User: A tyrosine sits among the helical residues of a site on my target, a four helix bundle protein from Candidatus Peribacteria. What does that surface want from a minibinder?

Target: MHIRMHEKLIVWQESHKLCVWVYQLTGKFPDRERFGLITQMQRASFSVSANIAEGNRRRTTRDKIRFLNISAASLEEVHSGFFLAKDLQYISLEEFHKTDIFINRVSYLLMRFTIALKNV

Starting binder: SLPDWLDDALINADLDTVEGLDNFFAAMKILMKALIEEAKEEGDTEEAEKLTRKYNRLKESYKAVREILKKKQ

Co-folded model of the target and the binder:
């Protein structure tokens, strides 16, 4: 399977949109979370797109995959934060379910991209 | 091993419409079931269980969002 330039741009774009969404949604959390859940989720969400970009700059396939795995791990951290936010009632069930779908789209695009790299 | 139309459905689906959401979930269902089967064939029981939980959660979110979108029609 061959990687297209369009595909790696798309995975970054979707991760960036997710990052914007995380910043917007966490901005509504209680102020007591400013240095807790807000900061942790915002940093994790930024890390998703940042590590995709870093992987793209790497020369070897092994390095590219390493950075995409870091992105995937950061995405799981964001996802875990949304579960906590739901249970603490910082977000609605509608917001949680929409976010879950969005995270799954990004997760799939990351996994698709990683698999394509392994087969090059 | 995965159909080429999956990329189109996942990349281009409009998640704010019922049709786009249905196309997205149909593609994700095929993908996640294939990944679960691959993990089982490799003997990676932990990965298979993790993927199954992720699939079941996605299915719950899909149903919830689909209902919301239907009501906005």
């Amino acid at each position: 399977m061959h990687i297209r330039m369009h595909e790696k741009l798309i995975v970054w774009q979707e991760s960036h949109k997710l990052c914007v969404w995380v910043y917007q949604l966490t901005g509504k959390f209680p102020d007591r979370e400013r240095f807790g859940l807000i900061t942790q989720m915002q940093r994790a969400s930024f890390s998703v797109s940042a590590n995709i970009a870093e992987g793209n700059r790497r020369r070897t396939t092994r390095d590219k995959i390493r950075f995409l795995n870091i992105s995937a791990a950061s995405l799981e951290e964001v996802h875990s934060g949304f579960f906590l936010a739901k249970d603490l009632q910082y977000i609605s069930l509608e917001e949680f379910h929409k976010t879950d779908i969005f995270i799954n789209r990004v997760s799939y695009l990351l996994m698709r991209f990683t698999i394509a790299l392994k087969n090059v | 091993s995965l159909p080429d139309w999956l990329d189109d459905a996942l990349i281009n689906a409009d998640l704010d419409t019922v049709e786009g959401l249905d196309n997205f979930f149909a593609a994700m269902k095929i993908l996640m079931k294939a990944l679960i089967e691959e993990a089982k064939e490799e003997g990676d029981t932990e990965e298979a269980e993790k993927l199954t939980r992720k699939y079941n959660r996605l299915k719950e979110s899909y149903k919830a969002v689909r209902e919301i979108l239907k009501k906005k029609q």

Expert: We can compare each mutant with the working design, meaning the best binder so far. All structures and binding effects here are computed estimates that only experiments could confirm.

User: I'm worried that changing the binder by F24→W and S61→Q might wreck binding. Should I be?

Expert: Yes, predicted binding is far worse. F24 lay against target I101 and R105, while S61 hydrogen-bonded to H97 and D100. Larger side chains may not fit, but the mutant cannot be placed reliably, so neither change can be singled out.

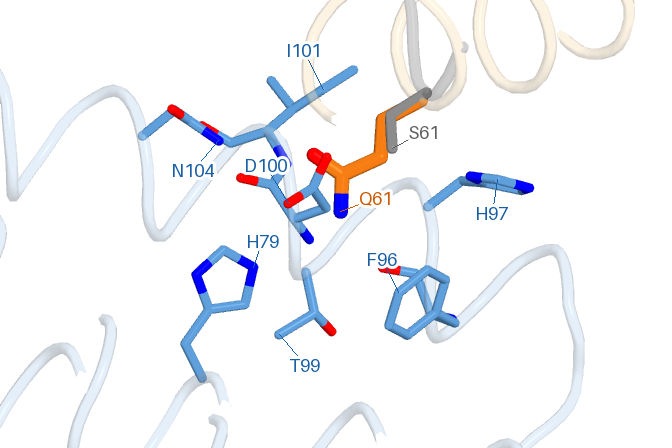
S61→Q overlaid on the earlier pose near target H97, D100 and I101, with the old side chain gray, the new orange and target residues blue. Here and below, any dashes link polar atoms that lie close in one sampled model; the text follows the consensus of the predictions, so the two can differ.

User: How does L35→D with R57→S compare with the working design?

Expert: It is predicted to outperform it, and both changes carry forward. S57 keeps the arginine's contact with target F83 and adds a hydrogen bond to D100, a plausible source of the gain. L35 only grazed target M111, and D35 has no stable partner.

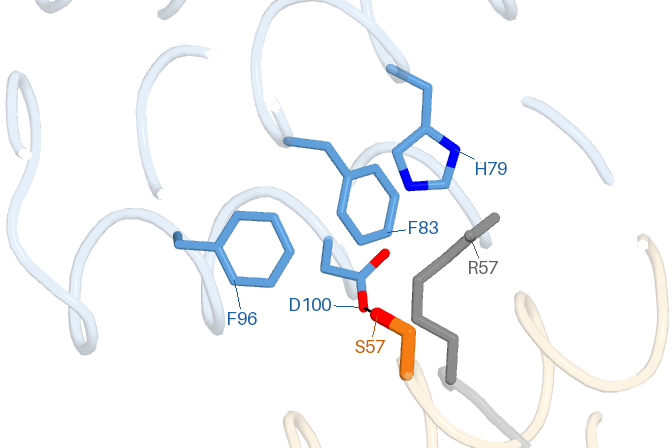
R57→S beside target F83 and D100.

User: Should I expect M32→G and L58→F to leave binding intact?

Expert: Expect it to weaken. F58 meets target I101 and N104 as leucine did, but neighbouring binder S57 loses both F83 and D100, perhaps disturbed by the ring. Position 32 hardly reaches the target either way, though glycine could destabilize helix 2.

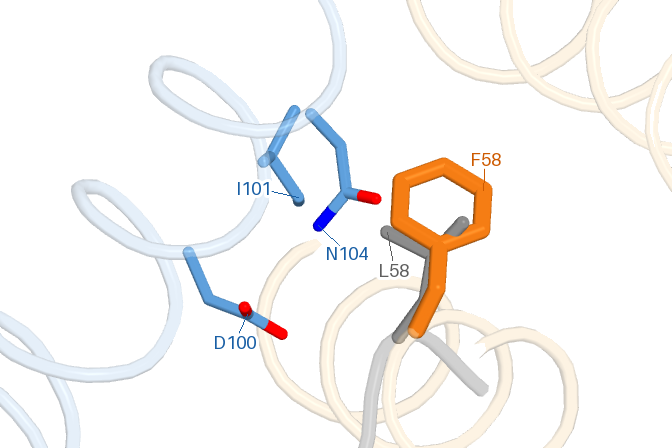
L58→F beside target D100, I101 and N104.

User: True or false: L10→Y with M28→I binds less tightly.

Expert: True, and by a wide predicted margin. L10, in helix 1, rested on target Y108, the site's tyrosine, and its backbone hydrogen-bonded to R105. Y10 merely skims that patch. I28 retains contact with Y108, so position 10 is the likelier cause.

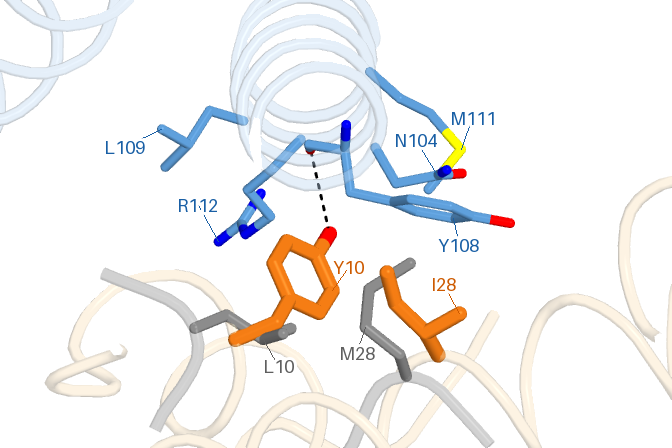
L10→Y and M28→I near target Y108, L109 and R112.

User: Should I worry about L10→F with K54→H?

Expert: Yes, modelled binding drops sharply. F10 touches target Y108 and L109 but loses the backbone bond to R105. H54 gives up lysine's salt bridge to target E76 for a glancing contact with N104. Either could contribute.

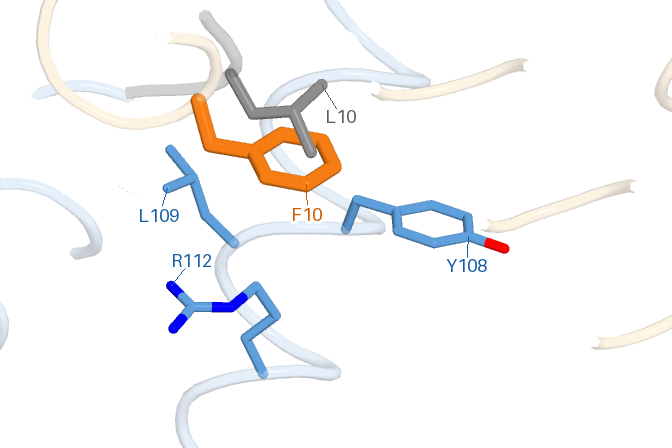
L10→F near target Y108, L109 and R112.

User: How does W5→F with K54→I measure up?

Expert: It comes out ahead in predicted affinity and becomes the working design. Position 5 stays off the interface. I54, in helix 3, trades the salt bridge with target E76 for packing against N104 and S107, and the pose shifts. Binder M32 and D35 now engage target Y108, and binder D16 pairs with K98, although I11 and A13 lose backbone bonds to target R105. A compact hydrophobic side chain may let the helices settle together better.

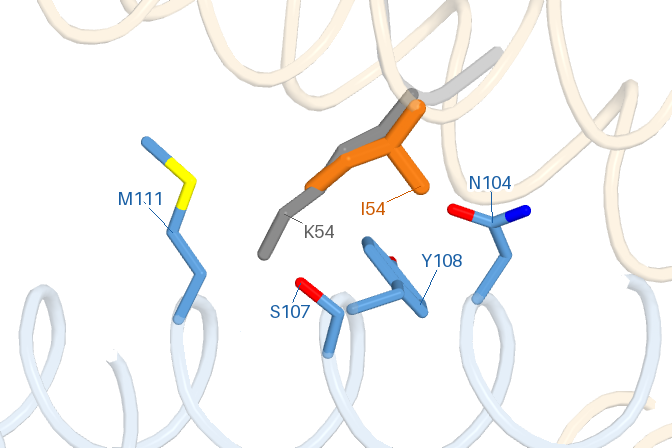
K54→I near target N104, S107 and Y108, with the old binder overlaid on the new pose.

User: Would L10→Y, E42→A and Y62→F preserve binding or alter it?

Expert: Alter it, much for the worse in the prediction. Y10 still meets target R105 and Y108 but loses the backbone bond and the L109 contact. Positions 42 and 62 make little or no contact before or after, again suggesting that a ring fits poorly at 10.

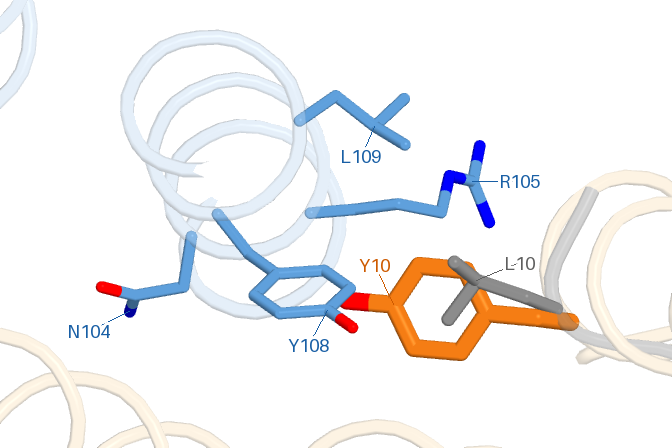
L10→Y beside target R105, Y108 and L109.

User: True or false: I11→S with E47→M weakens binding.

Expert: True, as computed. Binder I11 leaned on target I10, a hydrophobic pairing that small, polar serine scarcely maintains. M47 stays against target M111 and I115 but cannot form glutamate's salt bridge to K118.

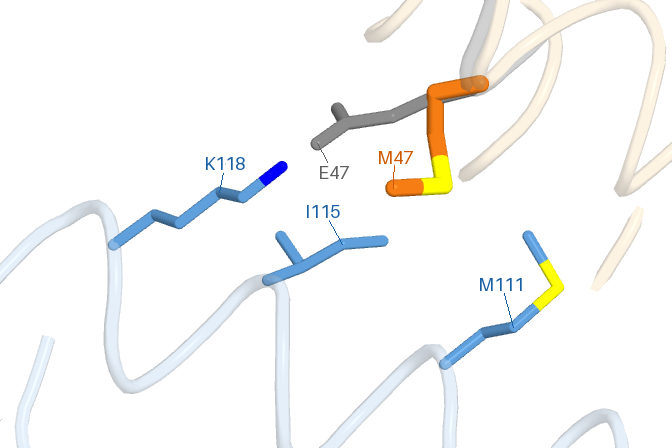
E47→M beside target M111, I115 and K118.

User: I'm uneasy about P3→N with E47→T. Should I be?

Expert: No, predicted binding is about the same. Position 3 has no lasting contact. T47 loses the bridge to target K118 and only brushes M111 and I115, so those contacts seem dispensable. That points toward I11→S in the previous mutant.

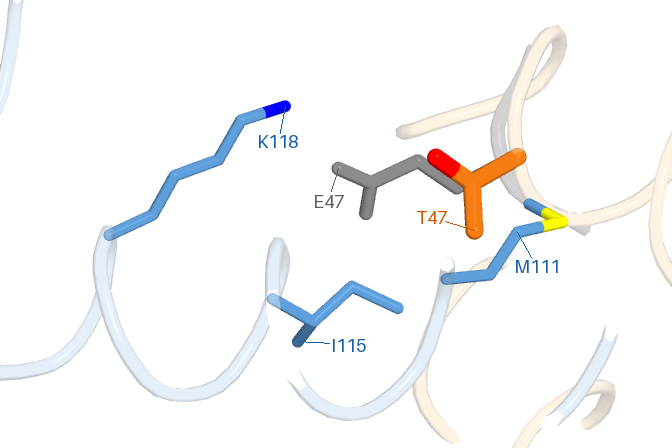
E47→T beside target M111, I115 and K118.

User: Where does a mutant with D4→G, A34→I and I68→Q stand?

Expert: It falls short of the working design in predicted affinity. Positions 4 and 34 have no steady partners, and Q68 meets target E94 as isoleucine did. Binder E47 loses its seemingly dispensable salt bridge, so the contacts don't explain this result.

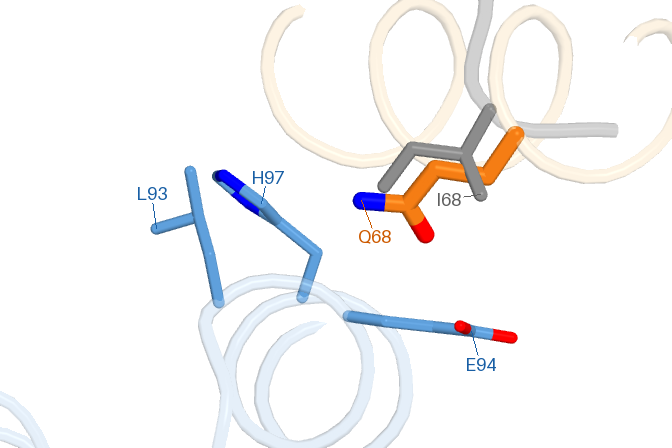
I68→Q near target L93, E94 and H97.

User: Should I expect A9→I, N12→D and L58→T to affect binding?

Expert: Yes, expect an improvement, and all three carry forward. L58 lay against target I101 and N104, whereas T58 hydrogen-bonds to N104. A small hydroxyl side chain plausibly suits that amide. Positions 9 and 12 remain off the interface, though they could help indirectly.

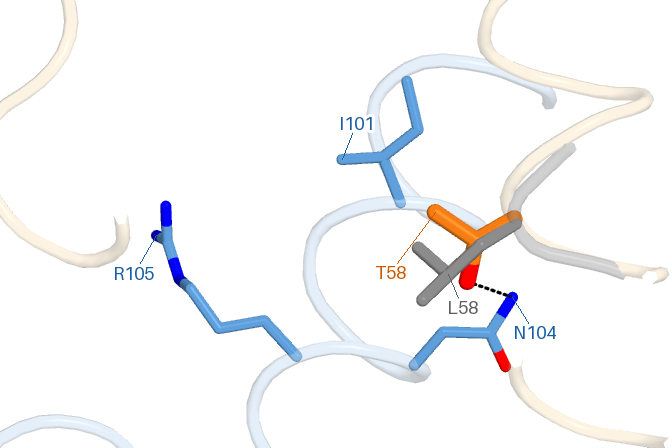
L58→T beside target I101, N104 and R105.

User: True or false: D4→Y, D35→L and K50→W together loosen binding.

Expert: True, according to the prediction. Y4 and W50 add hydrogen bonds to target R4 and E76, respectively. But L35 cannot keep aspartate's hydrogen bond to target Y108, and binder L51 also loses that ring. Contacts around Y108 may matter more than the additions.

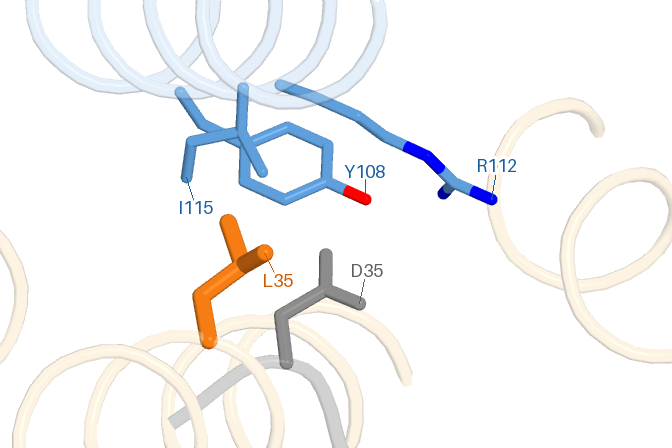
D35→L near target Y108, R112 and I115.

User: Could E42→R, E47→L and K72→E wreck binding?

Expert: No, they are predicted to leave it roughly alone. R42 just reaches target I115 and N119, while L47 keeps I115 but loses M111 and K118. E72 replaces a salt bridge to target E94 with a like-charge encounter. Both ends of the interface appear forgiving.

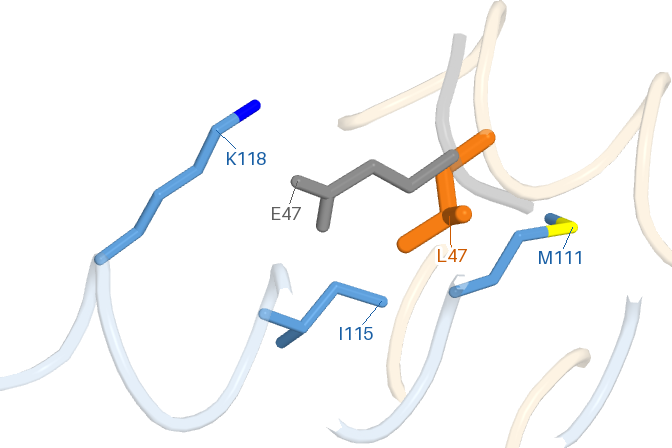
E47→L near target M111, I115 and K118.

User: How does D7→Y with I11→G compare?

Expert: Its computed affinity is lower. Y7 swaps a salt bridge to target R112 for a hydrogen bond and packing. G11 gains a backbone bond to target K17 but has no side chain to cover I10 and E14. Binder L10 also stops packing against target R105 and Y108, suggesting that helix 1 sits less well.

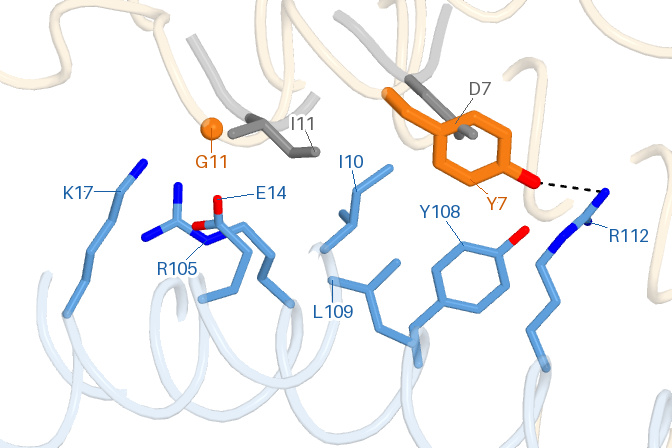
D7→Y and I11→G near target I10, E14, K17 and R112.

User: Will D4→K and S57→N leave binding intact?

Expert: More or less intact, as modelled. K4 loses aspartate's contact with target R4. N57 gives up serine's hydrogen bonds to target D100 and N104, and binder T58 loses its bond too. Those bonds alone, then, probably don't account for the earlier gains; modest size may also count.

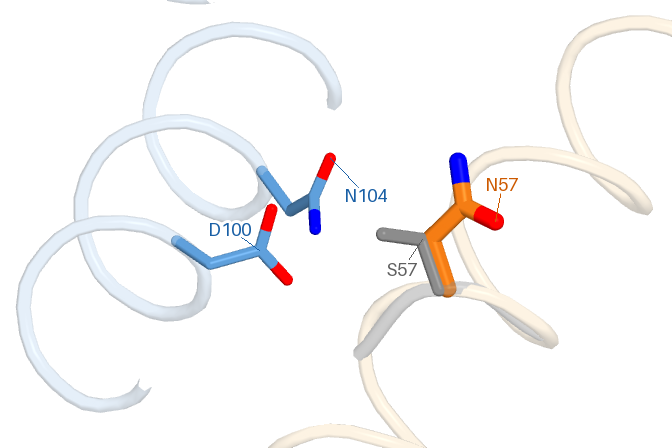
S57→N beside target D100 and N104.

User: True or false: D8→Y, L21→I and E42→N reduce affinity.

Expert: False; predicted binding is roughly equal. Y8 forfeits a salt bridge to target R4, apparently at little cost. Position 21 only grazes target I101 with either side chain, and position 42 stays out of contact.

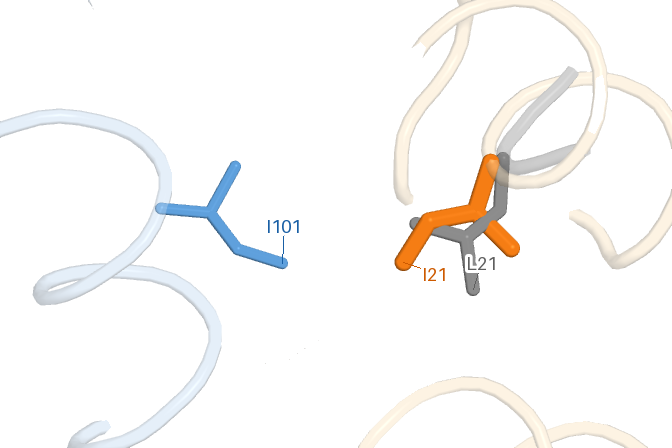
L21→I near target I101.

User: Should I11→N with I54→Q concern me?

Expert: Yes, binding is predicted to worsen greatly. N11 keeps target I10 but loses E14, and Q54 barely reaches N104 and S107, where isoleucine packed. Binder L10 and E47 shed contacts too. Both changes replace a hydrophobic side chain with an amide, which is costlier to bury, so both may contribute.

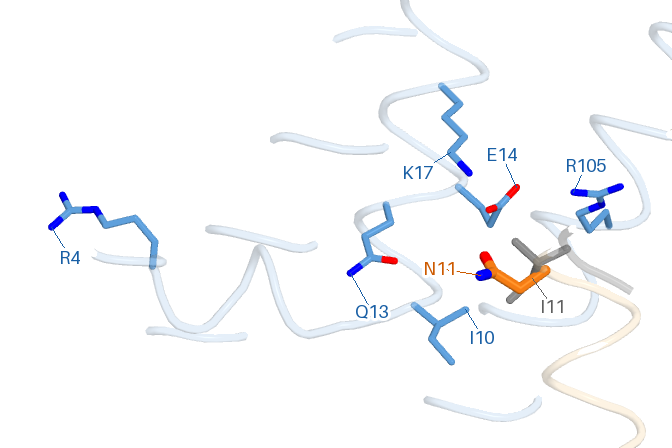
I11→N near target I10, E14 and R105.

User: How does F24→E with I54→V fare against the working design?

Expert: It falls far short in the prediction. E24 forms a salt bridge with target R105 but loses the ring's packing against I101 and R105. V54 keeps target N104 and exchanges S107 for M111. I suspect the charge in a hydrophobic patch more than the milder valine change, though neither is tested alone.

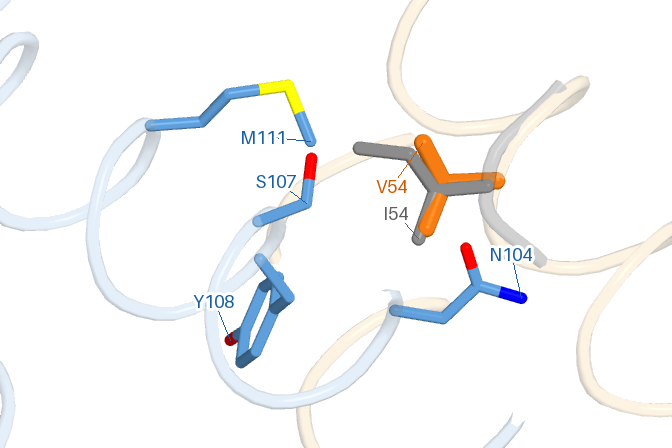
I54→V near target N104, S107 and M111.

User: Should I expect I11→N and S57→R to shift binding?

Expert: Yes, expect it to decline. R57 reaches target E76 and H79 and still bonds to N104, but loses D100. N11 makes only faint contact with target I10 and E14. Arginine's new salt bridge to E76 apparently cannot offset those losses.

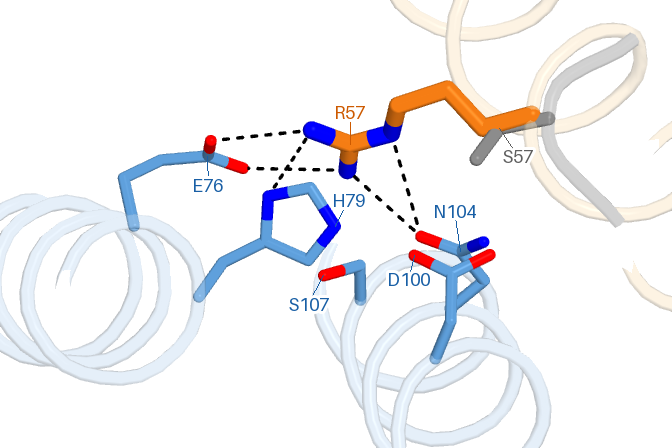
S57→R near target E76, H79, D100 and N104.

User: Which design is best overall?

Expert: The one carrying W5→F, A9→I, N12→D, L35→D, K54→I, R57→S and L58→T. It is predicted to bind far better than the start, with a confidently modelled interface.

Its sequence: SLPDFLDDILIDADLDTVEGLDNFFAAMKILMKADIEEAKEEGDTEEAEKLTRIYNSTKESYKAVREILKKKQ

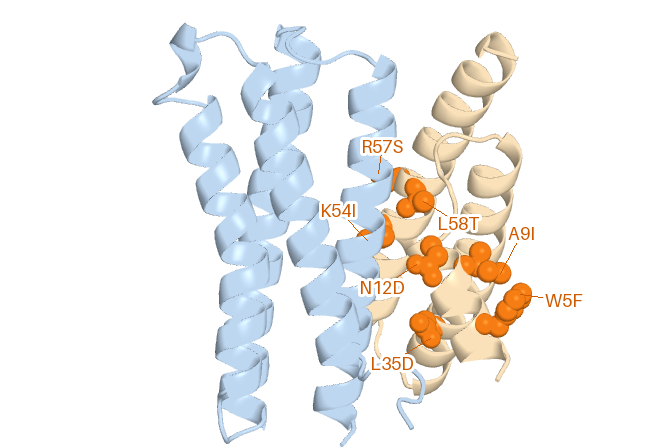
The final complex, with the target pale blue, the binder pale orange and side chains that differ from the start as orange spheres.

User: So what does this target want from a binder?

Expert: The predictions favor hydrophobic cover along the target helix bearing I101, R105 and Y108. Binder F24 covers the first two, while L10, M28, L31, M32 and L51 gather around Y108 and D35 hydrogen-bonds to it. They also favor isoleucine at binder 11, against target I10 and E14, and at binder 54, against N104 and S107.

Facing target H97, D100 and N104, they favor small polar side chains: serine or asparagine at 57, threonine at 58 and serine at 61. The outlying salt bridges from binder 8, 47 and 72 look negotiable.

They disfavor rings at binder 10 or 58, glycine or polar residues at 11, polar residues at 54, and charge or extra bulk at 24. Every mutant combines changes, so these preferences are inferences, firmest at 10 and 11, where several replacements agree.